Client: The binder covers a helical face and a neighbouring strand on a bacterial LamB/YcsF family protein, possibly a single domain of it.

The target sequence is: LIGAHPSYPDRQGFGRRSMALTAQELSNCLHYQIAAIEGMAKVQGLTLEYVKPHGALYNDMMVDETLLTTVMQAVAGYPSALKLMILA

The starting 89-residue minibinder is: RSVDIIVEDDDGEEYLLTLPLPPDSGARYRLFPISPDDGSVFFYALSRTDGRATVAFLYRGRQYELEVSASDSIEEVKRKLAEAVRRLQ

A model of the two together, with the target as the first chain:
Amino acid sequence: LIGAHPSYPDRQGFGRRSMALTAQELSNCLHYQIAAIEGMAKVQGLTLEYVKPHGALYNDMMVDETLLTTVMQAVAGYPSALKLMILA
Amino acid sequence: RSVDIIVEDDDGEEYLLTLPLPPDSGARYRLFPISPDDGSVFFYALSRTDGRATVAFLYRGRQYELEVSASDSIEEVKRKLAEAVRRLQ
Repeated sequence: LIGAHPSYPDRQGFGRRSMALTAQELSNCLHYQIAAIEGMAKVQGLTLEYVKPHGALYNDMMVDETLLTTVMQAVAGYPSALKLMILA
Repeated sequence: RSVDIIVEDDDGEEYLLTLPLPPDSGARYRLFPISPDDGSVFFYALSRTDGRATVAFLYRGRQYELEVSASDSIEEVKRKLAEAVRRLQ
């Protein structure tokens, strides 16, 4: 499977630090990162199939119900069909 | 609308959980594992305006649903889910 692994736009901490983003800001950030990977995959003739958030974003969404909802809505609203990946 | 979630366990096995994606702002999702001796389980709760919520969970790769009170705490939901899983064993 080919996937995107978006994170918070925390360049200094490489996505390891939580950021207080609005739902729209987070959604835009996710779509930006997903679209970049999708474009690169298409250049290689590959199809992007899943999204797995990384770093502090992953940890935050597993305990923050509002943030998880925003992530789910962003993934579902992306024009290409994608699955959200999580670990049991 | 729905969202498909791939759940990957420690052995690398993948399971599909499909959740309705509520249009309204009142919905709350929570994903958490319960690991009975024979499998990993993922859950979420949907808030409903009628005082009830539905929890979808995975057990041994199959999706099930359990009705709970919308006012149940997470601990109360965990107890009800553990009981439901035991009945499936």

How do they meet?

Consultant: The binder's first strand pairs with the target's backbone from L84 to A88, while its third strand and a loop cover the helix from target E65 to A76. Every structure and outcome here is computed, not measured. Substitutions are always in the binder, and each round is compared with the parent, the leading design at that point.

Client: Binder E14 grazes target L1 and M85, and L21 rests on target M72, Q73 and A76. How does E14F+L21Y change affinity?

Consultant: It is predicted to lower it sharply. F14 meets target M85, but Y21 loses M72. The ring may fit poorly where leucine sat, though both residues changed together.

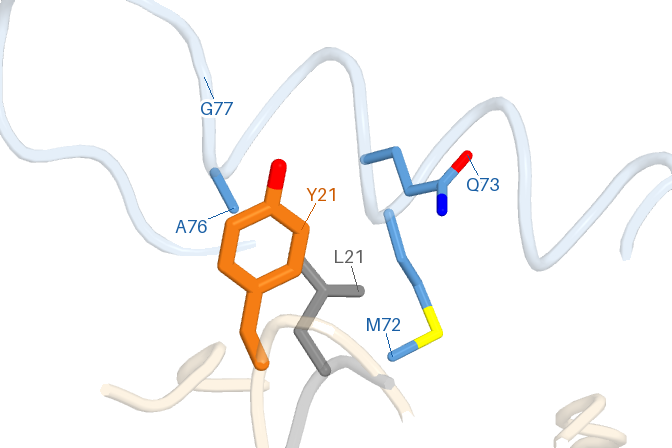
L21Y by target M72, Q73, A76 and G77, with the old side chain gray, the new orange and the target blue. Only one of the repeated predictions is pictured each time, with dashes for its possible hydrogen bonds; a bond that most other predictions lack is treated as absent in the text.

Client: Binder R30 lies against target E65. In what direction, if any, would L21Q+R30F move binding?

Consultant: In neither, by prediction. F30 keeps E65, and Q21 leaves the target. Binder R1 gains hydrogen bonds to the backbone of target Y78 and S80, and V3 reaches target V75, perhaps compensating. The parent stays.

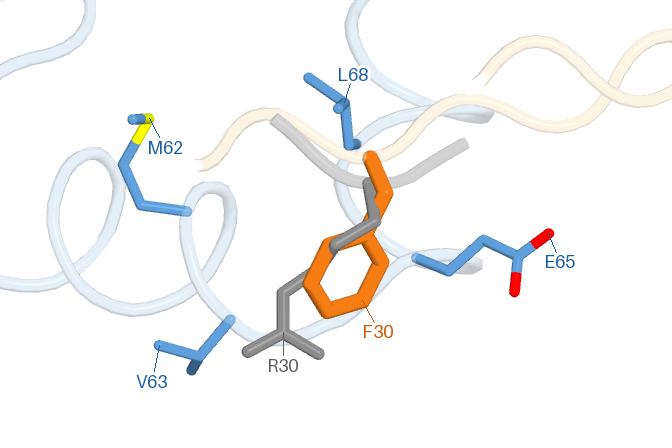
R30F near target M62, V63, E65 and L68.

Client: Binder L19 touches target M72, and P22 brushes Q73. True or false: L19E+P22L would cost binding.

Consultant: True, the predicted loss is large, and no reliable complex emerges. A charge beside methionine or a loop loosened by losing proline could be responsible.

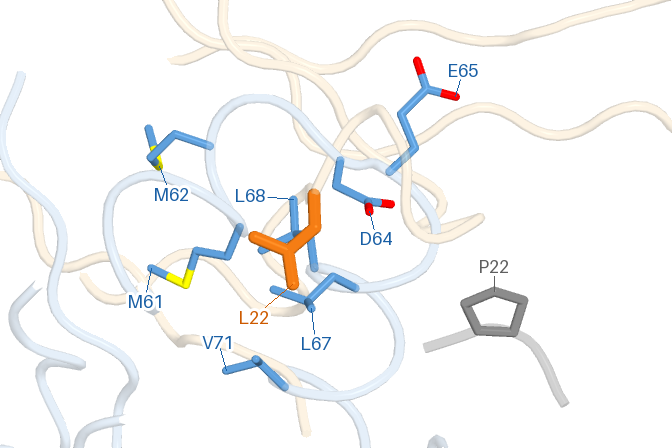
P22L overlaid on the parent's pose, with target M61, M62, E65 and L68.

Client: Binder I6 and E8 pair with the target strand, I6 touching K83 and M85, and E8 touching L87. What does I6M+E8A do to affinity?

Consultant: It probably leaves it unchanged. M6 adds target L1 and A8 loses L87. The backbone hydrogen bonds persist, which may explain the tolerance.

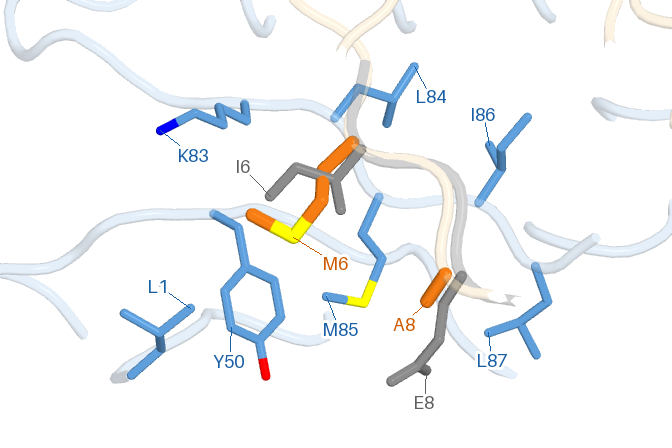
I6M+E8A beside target L1 and K83 through L87.

Client: Binder R28 forms a salt bridge with target E65, while F42 has no lasting contact. Which way would R28M+F42Y move binding?

Consultant: It stays put in the predictions. M28 lies against target E65 and T66, and Y42 remains clear. The salt bridge appears dispensable.

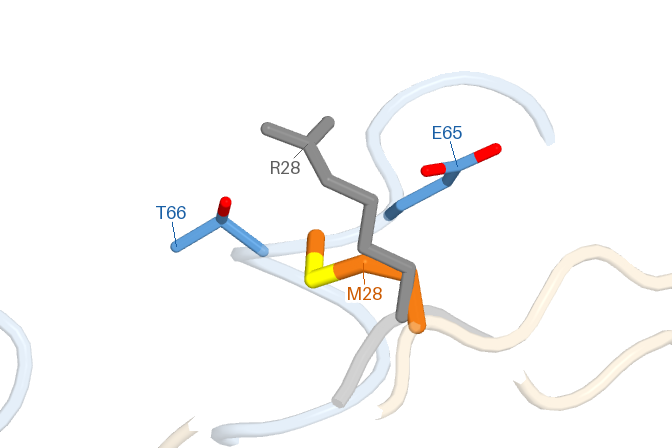
R28M beside target E65 and T66.

Client: Binder V3 touches target M72, and R48 has no regular partner. True or false: V3I+R48W would cost binding.

Consultant: False, it gains predicted binding and becomes the parent. I3 reaches target M72, V75 and L84, while W48 skims E65. Isoleucine's extra carbon plausibly fills the hydrophobic space between helix and strand, although tryptophan may contribute.

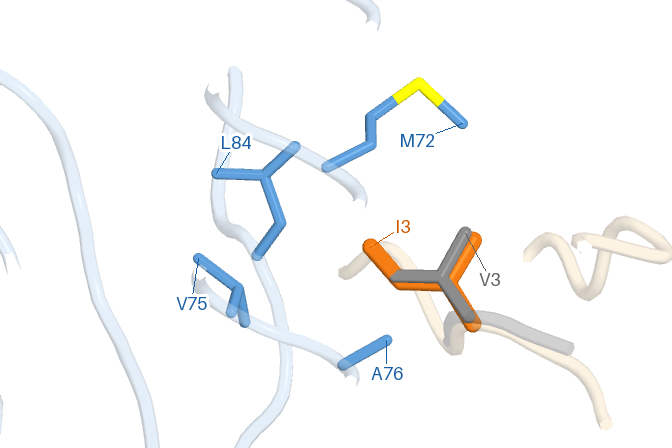
V3I among target M72, V75, A76 and L84.

Client: Binder E8 pairs with the target backbone and touches L87, and D9 grazes A88. How does E8R+D9I change affinity?

Consultant: Probably very little. R8 keeps the pairing and adds target M85, and I9 settles against A88. Position 8 seems to matter mainly for its backbone.

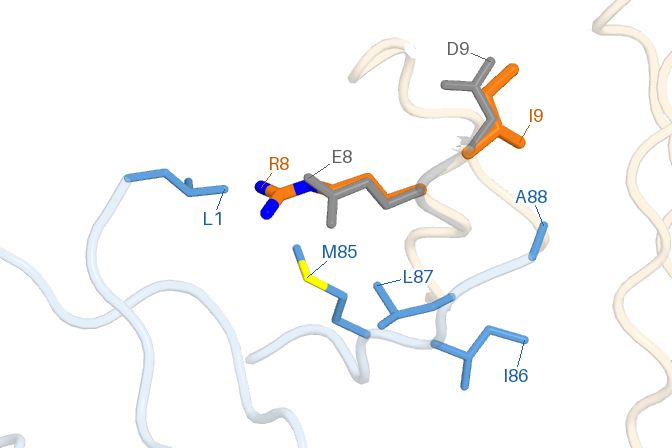
E8R+D9I near target L1 and M85 through A88.

Client: Binder V7 contacts target I86 and A88, and P23 brushes Q73. In what direction would V7M+P23H move binding?

Consultant: Downward, as modelled. Both keep their partners, but binder L21 slips from target M72 and Q73 to A76, and P22 meets T69 and M72. The loop's rearrangement may be costly, or methionine may suit the strand less than valine.

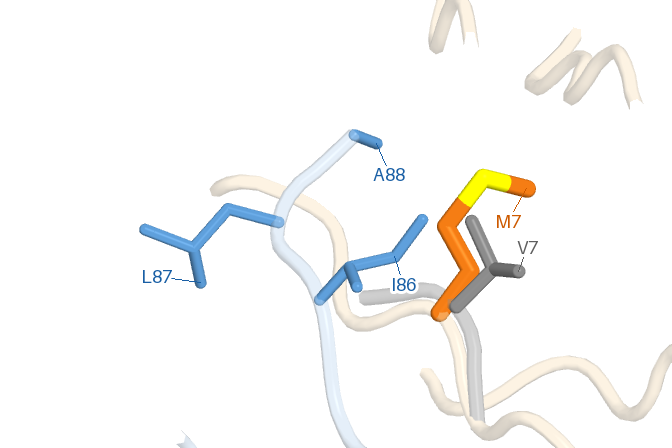
V7M beside target I86, L87 and A88.

Client: Binder Y29 sits on target M72, and F43 on I86. True or false: Y29F+F43R would cost binding.

Consultant: True, predicted binding falls. F29 touches target L68, T69 and M72. R43 trades I86 for A88, hydrogen bonding to its backbone, and binder P33 loses A88. Uncovering hydrophobic I86 could hurt, as could removing tyrosine's hydroxyl.

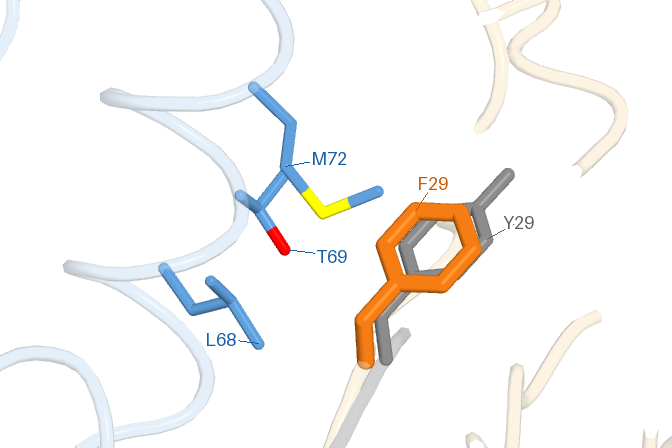
Y29F against target L68, T69 and M72.

Client: Binder I6 touches target K83 and M85, and L21 now touches M72 and Q73. How does I6F+L21N change affinity?

Consultant: It is predicted to drop steeply. F6 keeps the pairing and adds target L1, while N21 merely grazes A76. Lost helix coverage may matter, but glutamine at 21 was tolerated alongside R30F, so the bulky F6 is also suspect.

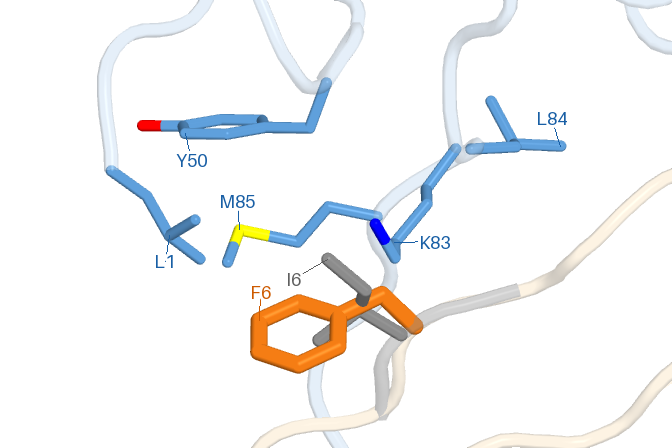
I6F near target L1, Y50 and K83 through M85.

Client: Binder L19 now just brushes target M72, as P23 does Q73. Which way would L19E+P23T move binding?

Consultant: Downward, in the predictions. E19 leaves the target, although T23 touches M72 and makes a backbone hydrogen bond to Q73. Both variants carrying L19E fare badly, suggesting that a charge is unwelcome here, though each also removes a proline.

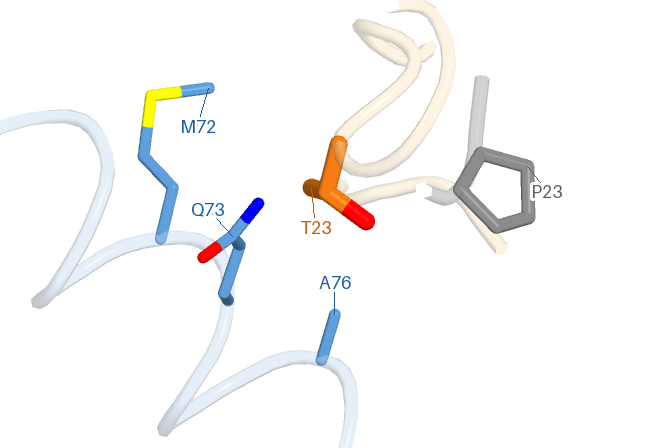
P23T by target M72, Q73 and A76, with the parent overlaid on the new pose.

Client: Binder I5 rests on target L84 and I86, and P33 on A88. True or false: I5Q+P33D would cost binding.

Consultant: True, the computed loss is severe, with no dependable placement of the binder. Both substitutions put polar groups against nonpolar surface, probably shedding water without finding hydrogen-bond partners.

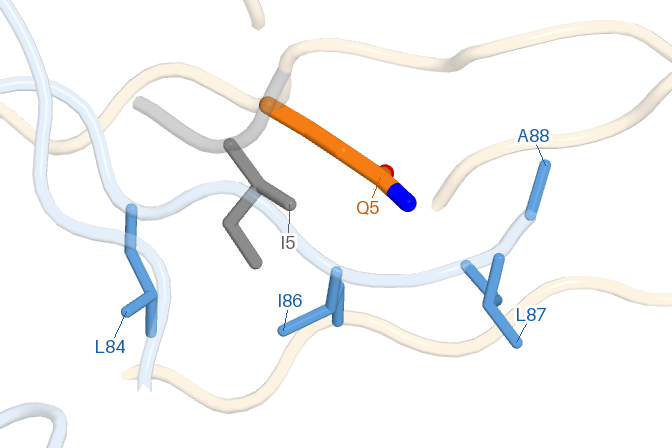
I5Q near target L84, I86, L87 and A88.

Client: Binder F42 now contacts target A88, and F43 contacts I86. How does F42M+F43R change affinity?

Consultant: It probably stays the same. M42 grazes target A88, while R43 touches I86 and A88 and hydrogen bonds to L87's backbone. Arginine keeps I86 covered this time, and binder Y29 is intact. Either could explain the difference from Y29F+F43R.

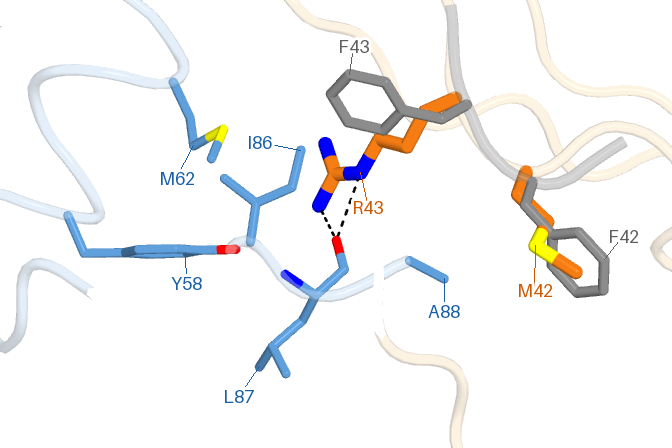
F42M+F43R near target Y58, M62 and I86 through A88.

Client: Binder E14 skims target L1 and M85, and F42 meets A88. In what direction would E14F+F42W move binding?

Consultant: No shift is predicted. F14 meets target M85, and W42 loses contact. This points to L21Y as the likelier problem in the first round, although the parent differs.

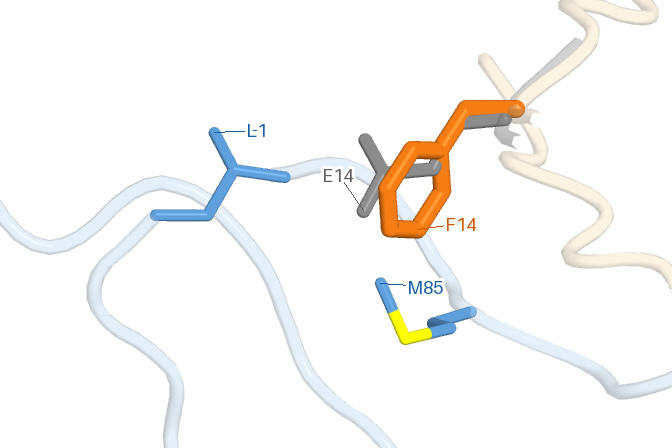
E14F beside target L1 and M85.

Client: Binder I3 touches target M72, V75 and L84, and L31 touches M62 and L68. True or false: I3S+L31S would cost binding.

Consultant: True, predicted binding falls heavily, and no trustworthy complex forms. Small, polar serines would leave both hydrophobic patches poorly covered, though their shares cannot be separated.

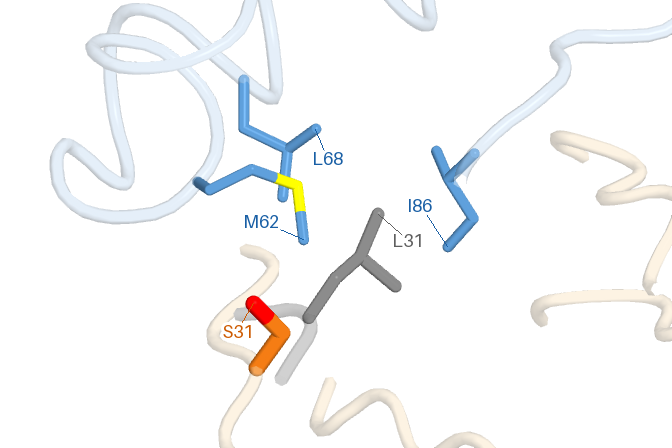
L31S overlaid on the parent's pose, with target M62, L68 and I86.

Client: Binder S25 and A70 sit in loops without lasting target contact. How does S25P+A70P change affinity?

Consultant: It probably raises it, and this becomes the parent. Neither proline engages the target, but binder A27 gains a backbone hydrogen bond to target T69, Y29 reaches T69, and P33 reaches M62. Binder V7 loses target I86, and L21 loses Q73. The prolines may stiffen their loops in a favorable shape.

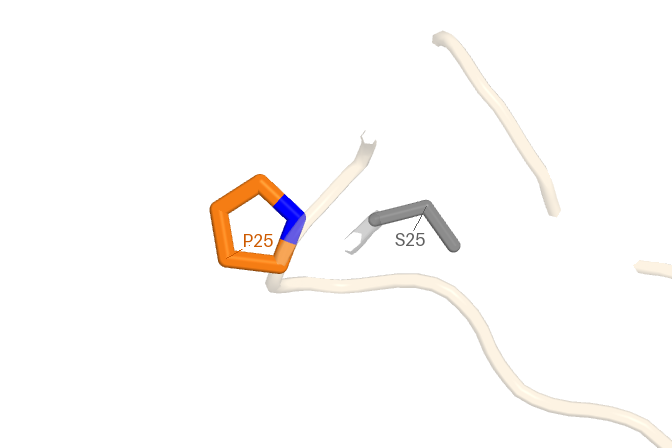
S25P with the previous parent overlaid on the new pose and no target residue close enough to draw.

Client: Binder L21 touches target M72, and A27 has that bond to T69. Which way would L21V+A27L move binding?

Consultant: Far downward, as modelled. V21 touches target M72, Q73 and A76, but L27 only brushes T69, without the hydrogen bond. A larger side chain may keep the loop's backbone from approaching.

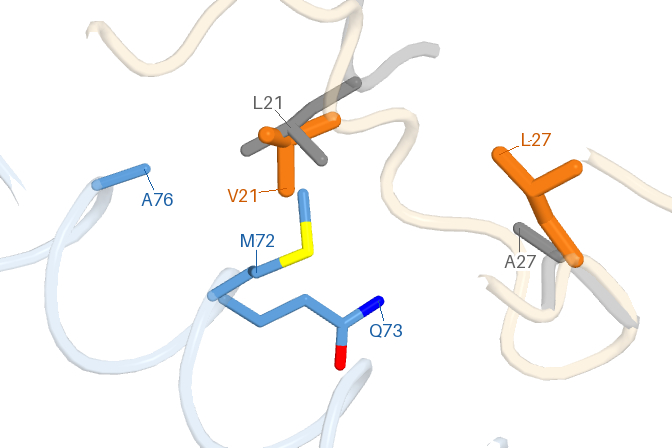
L21V+A27L near target M72, Q73 and A76.

Client: Binder R1 rests on target A76, and A27 bonds to T69. True or false: R1M+A27F would cost binding.

Consultant: True, some predicted binding is lost. M1 keeps target A76, but F27 loses the hydrogen bond, and binder Y29 also leaves T69. Bulk at 27 again looks unhelpful, though R1M may contribute.

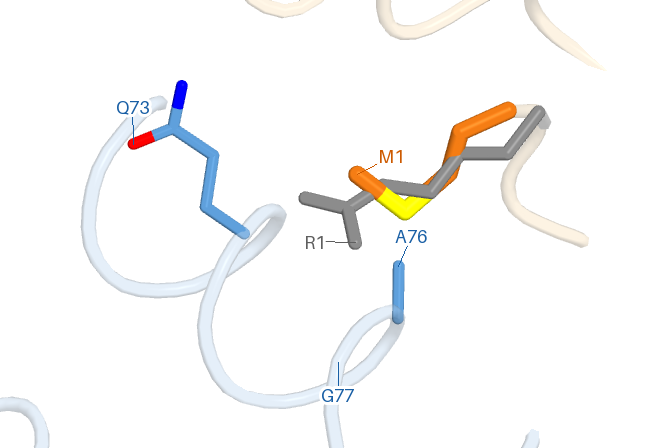
R1M beside target Q73, A76 and G77.

Client: Binder R1 touches target A76, and I5 touches L84 and I86. How does R1M+I5V change affinity?

Consultant: It probably lowers it. Both keep their partners, yet binder I3 loses target L84, and A27 loses its bond to T69. Valine may underfill the space, but R1M appears in both weakened variants and could share the blame.

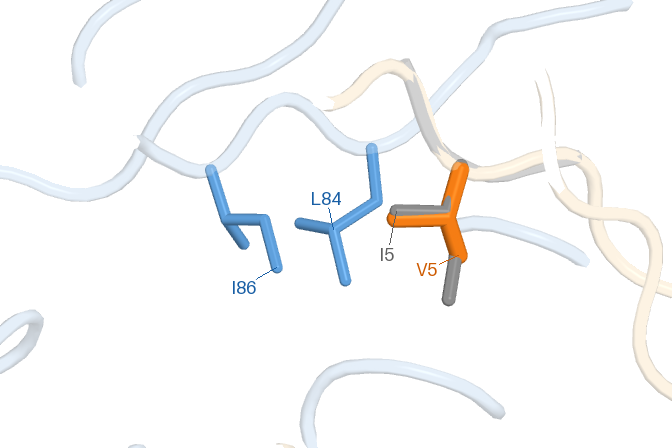
I5V against target L84 and I86.

Client: Which design leads overall?

Consultant: The one carrying V3I+R48W and S25P+A70P. It is predicted to bind far better than the start, with a confidently modelled interface.

Its sequence is: RSIDIIVEDDDGEEYLLTLPLPPDPGARYRLFPISPDDGSVFFYALSWTDGRATVAFLYRGRQYELEVSPSDSIEEVKRKLAEAVRRLQ

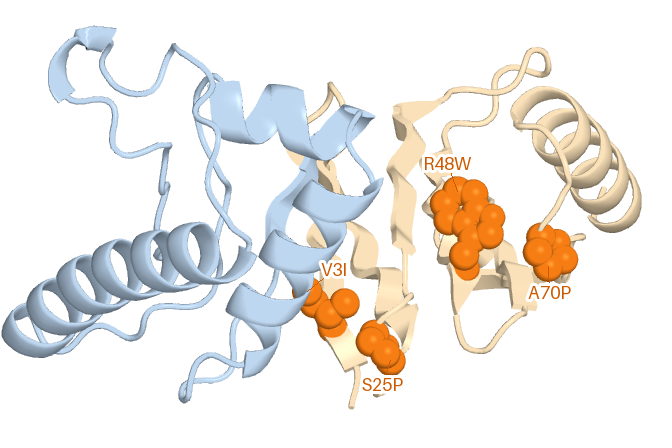
The final complex, with the target pale blue, the binder pale orange and side chains that differ from the start as orange spheres.

Client: What does this target want from a binder?

Consultant: The predictions favor a strand whose positions 4, 6 and 8 pair with the backbone of target L84, I86 and A88, supported by hydrophobic side chains. These include isoleucine at binder 3 against target M72, V75 and L84, isoleucine at 5 against L84 and I86, and leucine at 31 against M62, L68 and I86. Binder Y29 and L21 cover target M72, and P33 meets M62 and A88. A small residue at binder 27 seems to let the backbone reach target T69, and the prolines at 25 and 70 are favored as a pair.

Binder positions 8, 9, 14, 28, 30 and 42 look permissive. The predictions discourage small or polar replacements at 3, 5, 31 and 33, charge at 19, bulk at 27 and methionine at 1, and most changes at 21 fare poorly. Because the substitutions come in pairs, each single-position preference remains an inference.